# Fitting a minibinder to a strand edge and helix of CSON008033

A strand edge offers backbone hydrogen bonds to almost any strand that lines up with it, while the surface beside it demands side chains of a particular shape and polarity. This site on CSON008033, a protein from Culicoides, poses both problems to a 74-residue minibinder. All structures and outcomes here come from a prediction model, and real binding may differ.

Target, possibly one domain of the protein: MSEDIKRYFNSLLHKVSGLYCILVTDREGVPLVKVANENAPDALMKKPSQLSIFTQCSDQAGKLHLGKNKSIICMYSNYQIIHLNKLPSLIVTFVGSENCNTGYILSLESQMDKYLDDLRVAVETSS

Starting binder: DLLKSIYAFFEKMAAIFGVDVDEDDAEAEEEEDDDEEILTARSRSKNKIVILKLFIDKKDDKLTSITYKIEDLN

The binder's fourth strand pairs with the target's S71–M75 edge, while its first helix lies against the target helix spanning I53–L64. Every mutation is in the binder, and each design is built on and compared with the running best.

## Design 1: S5L

S5, in the first helix, only grazes the target's L64. Does S5L tighten or loosen predicted binding?

Result: Tightened, by the look of it. Leucine settles against the target's L64, probably burying more nonpolar surface than serine can. S5L is kept.

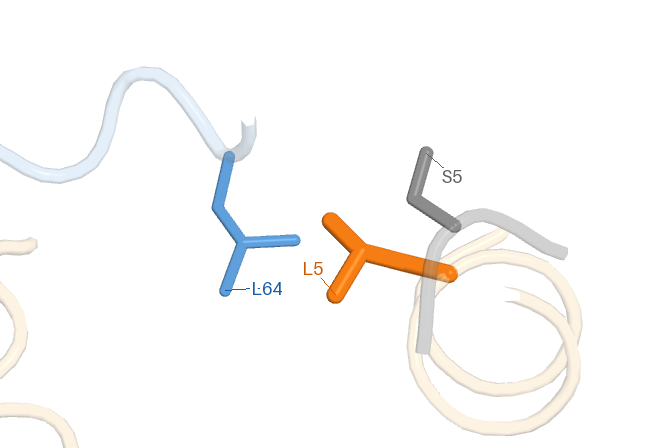
S5L beside the target's L64, with the old side chain gray, the new one orange and target residues blue. Here and below, any dashes link polar atoms that lie close in one sampled model; a bond that most other predictions lack is treated as absent in the text.

## Design 2: D61G

D61, in the fourth strand, brushes the target's L66. Which way does D61G move predicted binding?

Result: Neither way, to speak of. Glycine is just as peripheral, suggesting the acid contributes little. D61 stays.

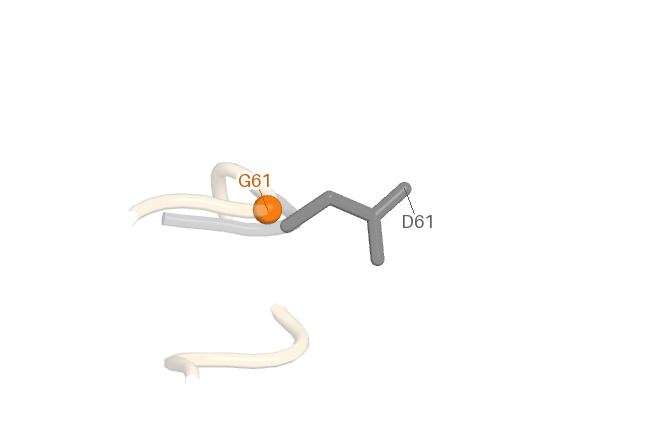
D61G, with no target residue close enough to draw.

## Design 3: T67V

T67, on the pairing strand, rests against the target's I73. Is T67V predicted to be favourable?

Result: Favourable. Valine holds that contact, and the binder's T64 now meets the target's K70. Trading a hydroxyl for a methyl plausibly suits the greasy neighbour while preserving the branched shape that strands favour. T67V is kept.

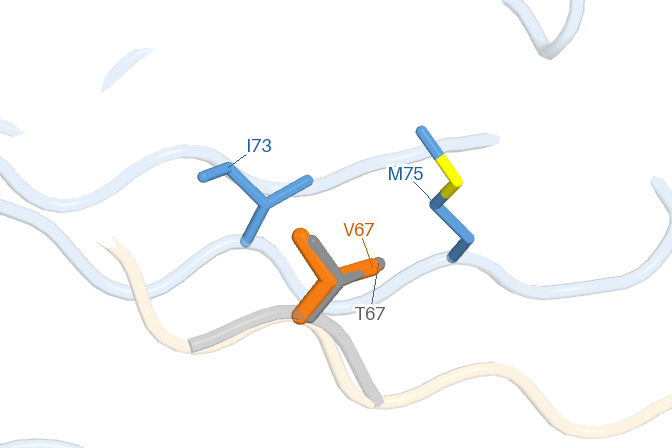
T67V with the target's I73 and M75.

## Design 4: F17H and Y68F

F17 touches the target's I53, C57, C74 and Y76, while Y68 makes backbone hydrogen bonds to the target's I73 and M75. Are F17H and Y68F together expected to strengthen binding?

Result: Yes, likely. Histidine gives up the broader contacts but leans on the target's Y76 and hydrogen-bonds to it. F68 retains the strand pairing. The new bond may help, though the two mutations cannot be credited separately. Both are kept.

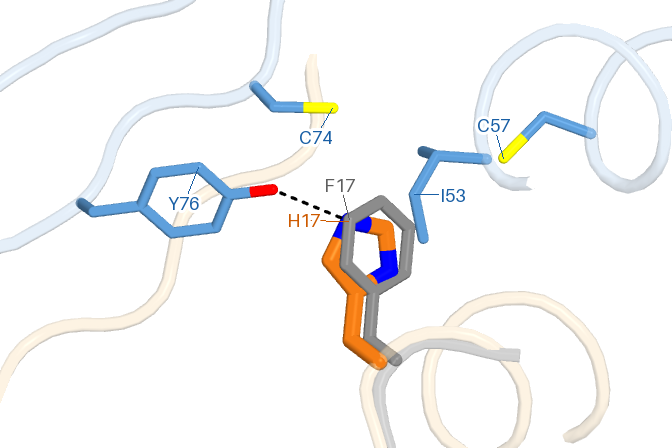
F17H among the target's I53, C57, C74 and Y76.

## Design 5: I70V

I70 bonds through its backbone to the target's M75 and touches the target's Y76. Is predicted binding preserved with I70V?

Result: Yes, essentially. Valine loses the Y76 contact but keeps the backbone bond, which may matter more. I70 stays.

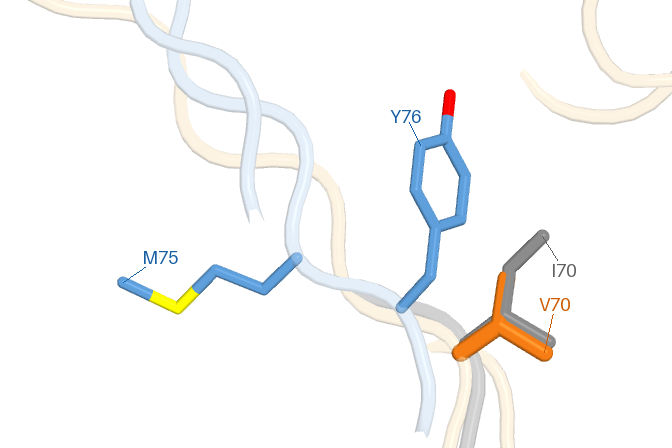
I70V beside the target's M75 and Y76.

## Design 6: M13Y

M13 reaches from the first helix to the target's C57. Does M13Y tighten or loosen modelled binding?

Result: Loosened, it appears. Tyrosine still meets C57, so the contacts don't explain the loss. A rigid ring may fit less comfortably than flexible methionine. M13 stays.

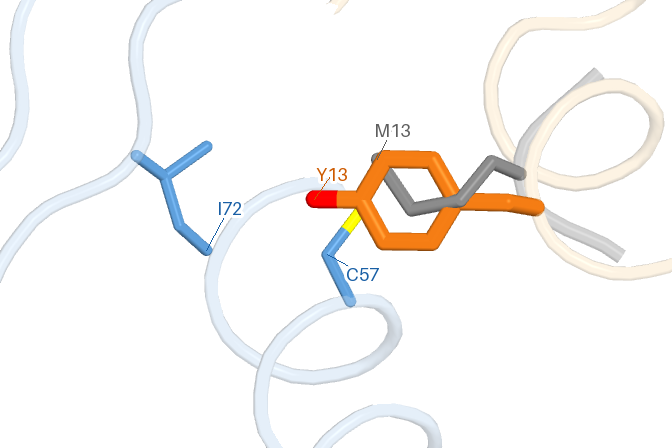
M13Y with the target's C57 and I72.

## Design 7: L63F

L63 lies against the target's L66 and N69, with a backbone bond to the former. In which direction does L63F shift predicted binding?

Result: Downward. Phenylalanine keeps these contacts and also reaches the target's A61 and L64. Touching more need not mean fitting better, and the ring may crowd this corner. L63 stays.

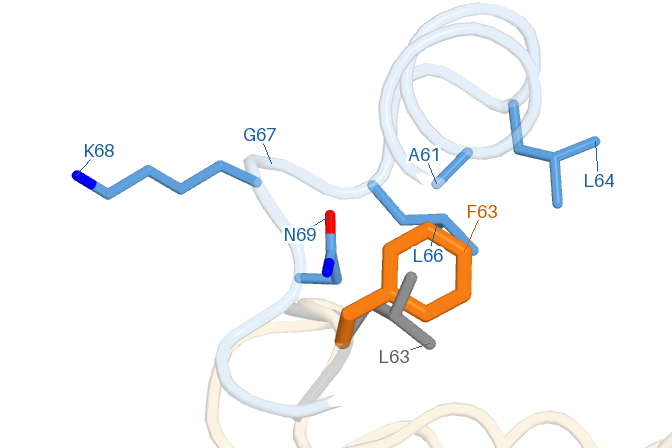
L63F near the target's A61, L64, L66 and N69.

## Design 8: I16L

I16 contacts the target's I53, Q56 and C57. Is I16L favourable or unfavourable in the prediction?

Result: Favourable. Leucine holds only Q56 of these, but the binder's F9 gains the target's C57 and its K12 gains the target's Q56. Leucine suits helices better than isoleucine and may let this one seat differently. The binder's I70 loses touch with the target's Y76. I16L is kept.

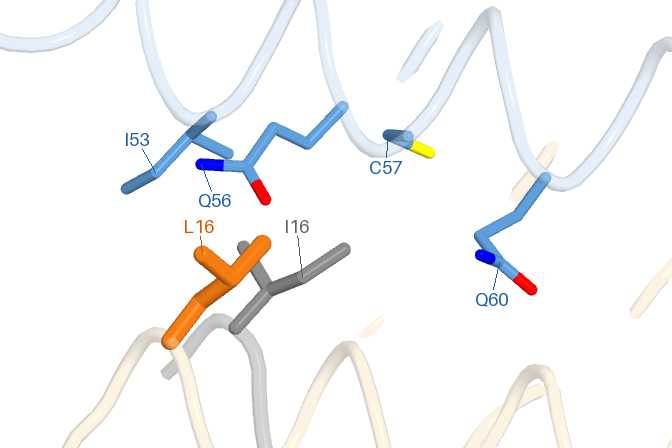
I16L facing the target's I53, Q56, C57 and Q60.

## Design 9: I70V

I70 now has just its backbone bond to the target's M75. Is I70V expected to strengthen binding here?

Result: No, probably neutral. Valine touches the target's Y76, and the binder's D72 gains a backbone bond with the target's S77, without evident benefit. I70 stays.

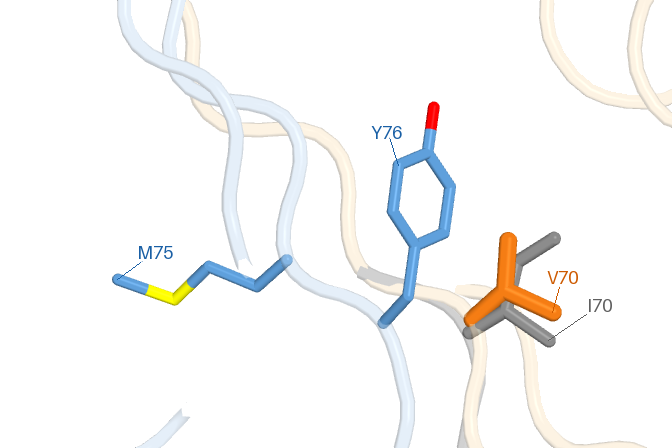
I70V near the target's M75 and Y76.

## Design 10: F9N and L63V

F9 covers the target's C57, Q60, A61 and L64, while L63 meets the target's A61, L66 and N69. Is predicted binding preserved with F9N and L63V?

Result: No, it is greatly reduced. Asparagine merely skims C57 and Q60, valine keeps only L66, and the binder's I56 loses its contact with that target leucine. Stripping nonpolar cover from this patch is the likely cause, though neither mutation is isolated. Both are dropped.

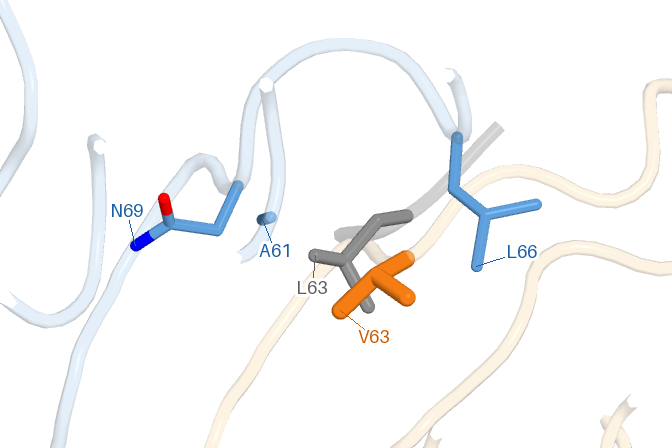
L63V with the target's A61, L66 and N69.

## Design 11: M13Y and I56A

M13 touches the target's C57, and I56, in the third strand, touches the target's L66. Do M13Y and I56A tighten or loosen computed binding?

Result: Loosened sharply, and the model cannot place the binder reliably. M13Y alone cost less in an earlier background, hinting that the loss of isoleucine's bulk adds to the damage. Neither is kept.

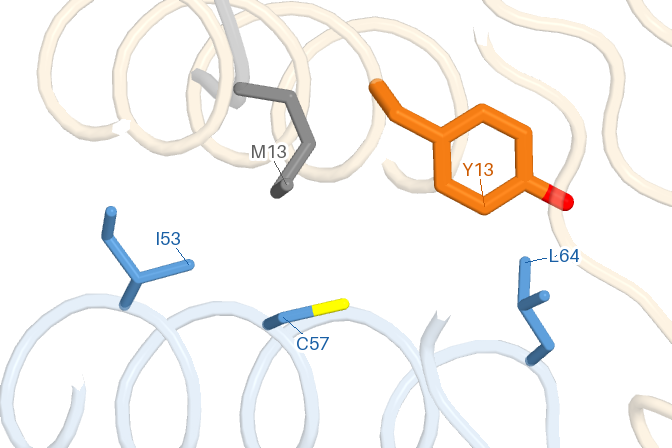
M13Y laid onto the earlier design's pose, near the target's I53, C57 and L64.

## Design 12: L5D and F9L

L5 rests on the target's L64, and F9 spans the target's C57, Q60, A61 and L64. Which way do L5D and F9L move predicted binding?

Result: Upward. L9 retains all but L64, while D5 lightly brushes the target's K63 and L64. The binder's L16 picks up the target's I53. A smaller nonpolar residue may seat the helix better, and the acid may benefit from the nearby lysine, but their shares are unknown. Both are kept.

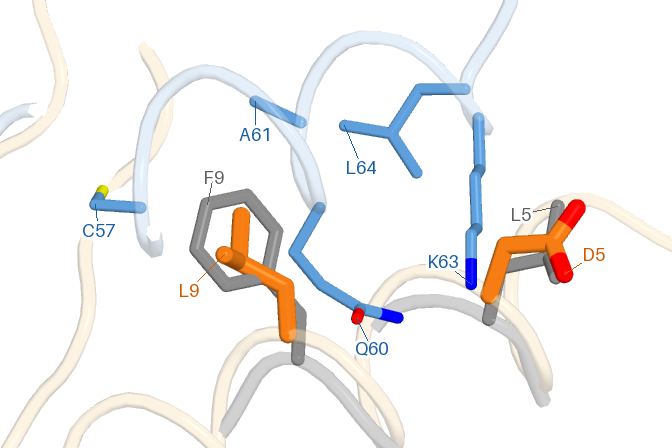
F9L and L5D along the target's C57, Q60, A61, K63 and L64.

## Design 13: F10L

F10, in the first helix, makes no lasting contact with the target. Is F10L predicted to help or hurt?

Result: Neither; it looks neutral. Leucine also stays out of the interface, which probably explains the indifference. F10 stays.

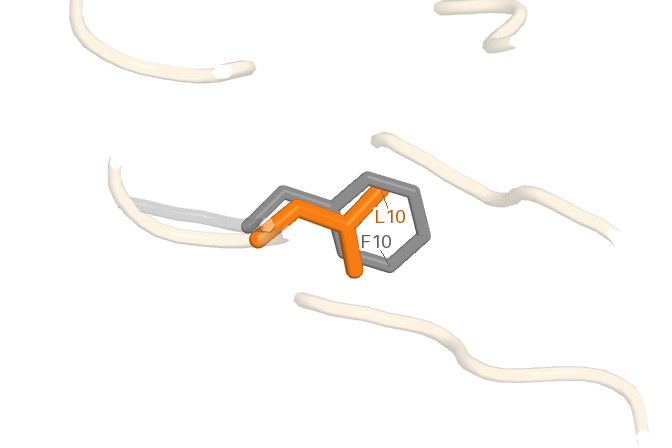
F10L, with no target residue near enough to show.

## Design 14: M13S

M13 still sits against the target's C57. Is M13S expected to strengthen binding?

Result: No, it probably weakens it severely. Serine leaves C57 and hydrogen-bonds to the target's Y76, while the binder's K12 loses a hydrogen bond to the target's Q56. Taken with M13Y, this suggests a need for a flexible, medium-sized nonpolar side chain. M13 stays.

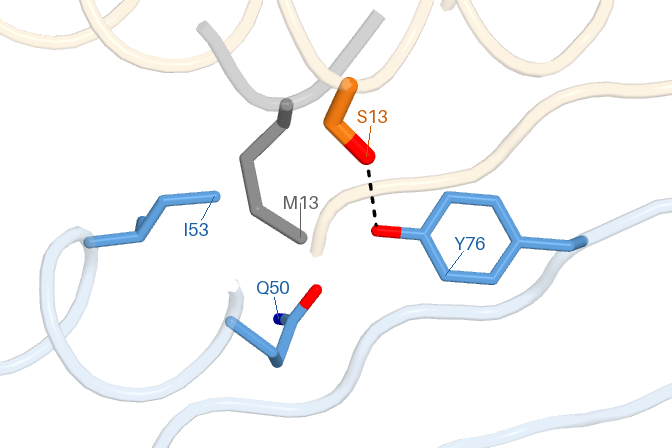
M13S with the old binder laid onto the new pose, near the target's Q50, I53 and Y76.

## Design 15: I70V

I70 again touches the target's Y76 and bonds to the backbone of the target's M75. Is modelled binding preserved with I70V?

Result: Yes, essentially. Valine keeps both interactions, so the extra carbon seems dispensable. I70 stays.

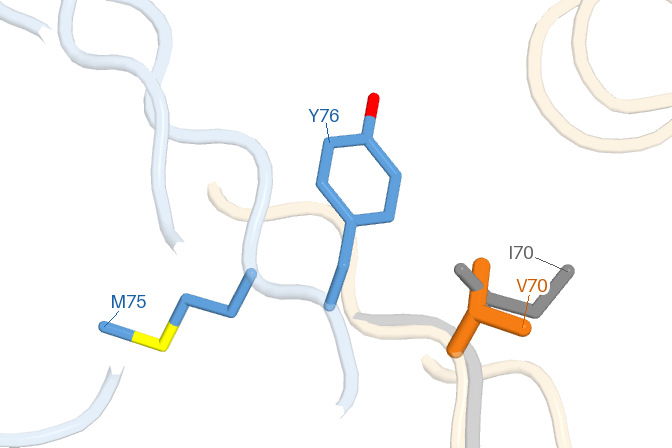
I70V alongside the target's M75 and Y76.

## Design 16: L63F and F68V

L63 contacts the target's L66 and N69, and F68 pairs with the backbone of the target's I73 and M75. Do L63F and F68V tighten or loosen predicted binding?

Result: Loosened, by the look of it. The ring again reaches the target's A61 and L64, and V68 keeps the pairing, but the binder's T64 and I66 lose side-chain contact with the target's K70 and I72, respectively. L63F alone was unfavourable earlier and could account for this. Both are dropped.

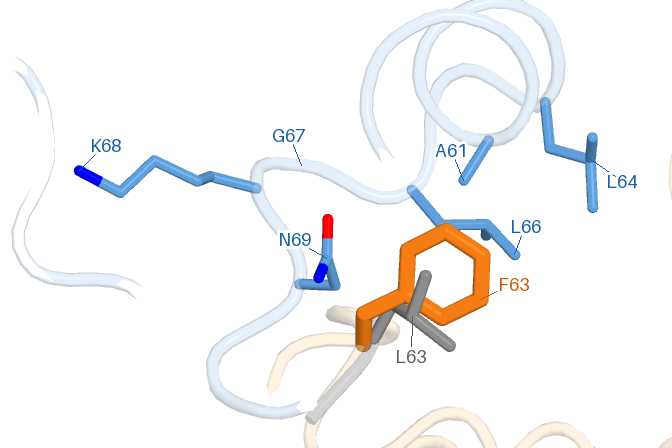
L63F beside the target's A61, L64, L66 and N69.

## What this target wants

Design 12 is the best overall, with a confidently modelled interface and far better predicted binding than the start. Its net mutations are S5D, F9L, I16L, F17H, T67V and Y68F.

Its sequence: DLLKDIYALFEKMAALHGVDVDEDDAEAEEEEDDDEEILTARSRSKNKIVILKLFIDKKDDKLTSIVFKIEDLN

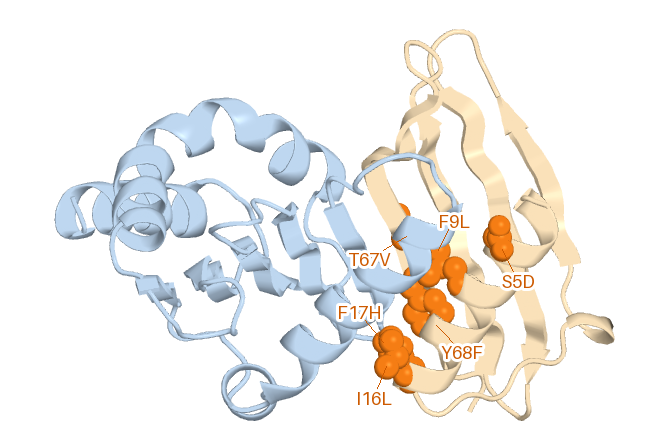
The final complex, with the target pale blue, the binder pale orange and the changed side chains as orange spheres.

The predictions favour a binder strand, positions 63–70, paired with the target's loop and edge from L66 to M75. Along it, they favour I66 against the target's I72, valine over threonine at 67, and either isoleucine or valine at 70. The binder's L63 and I56 cover the target's L66.

On the binder's helix, the favoured pattern is medium-sized nonpolar side chains, L9, M13 and L16, facing the target's I53–A61 stretch. K12 and H17 add hydrogen bonds to the target's Q56 and Y76. Position 5 is less settled: leucine beats serine, yet aspartate does well alongside L9. Binder positions 10 and 61 seem indifferent to the changes tried.

The predictions argue against tyrosine or serine at binder position 13 and phenylalanine at 63. Less certainly, since these come only in pairs, they also discourage asparagine at 9, valine at 63 and alanine at 56.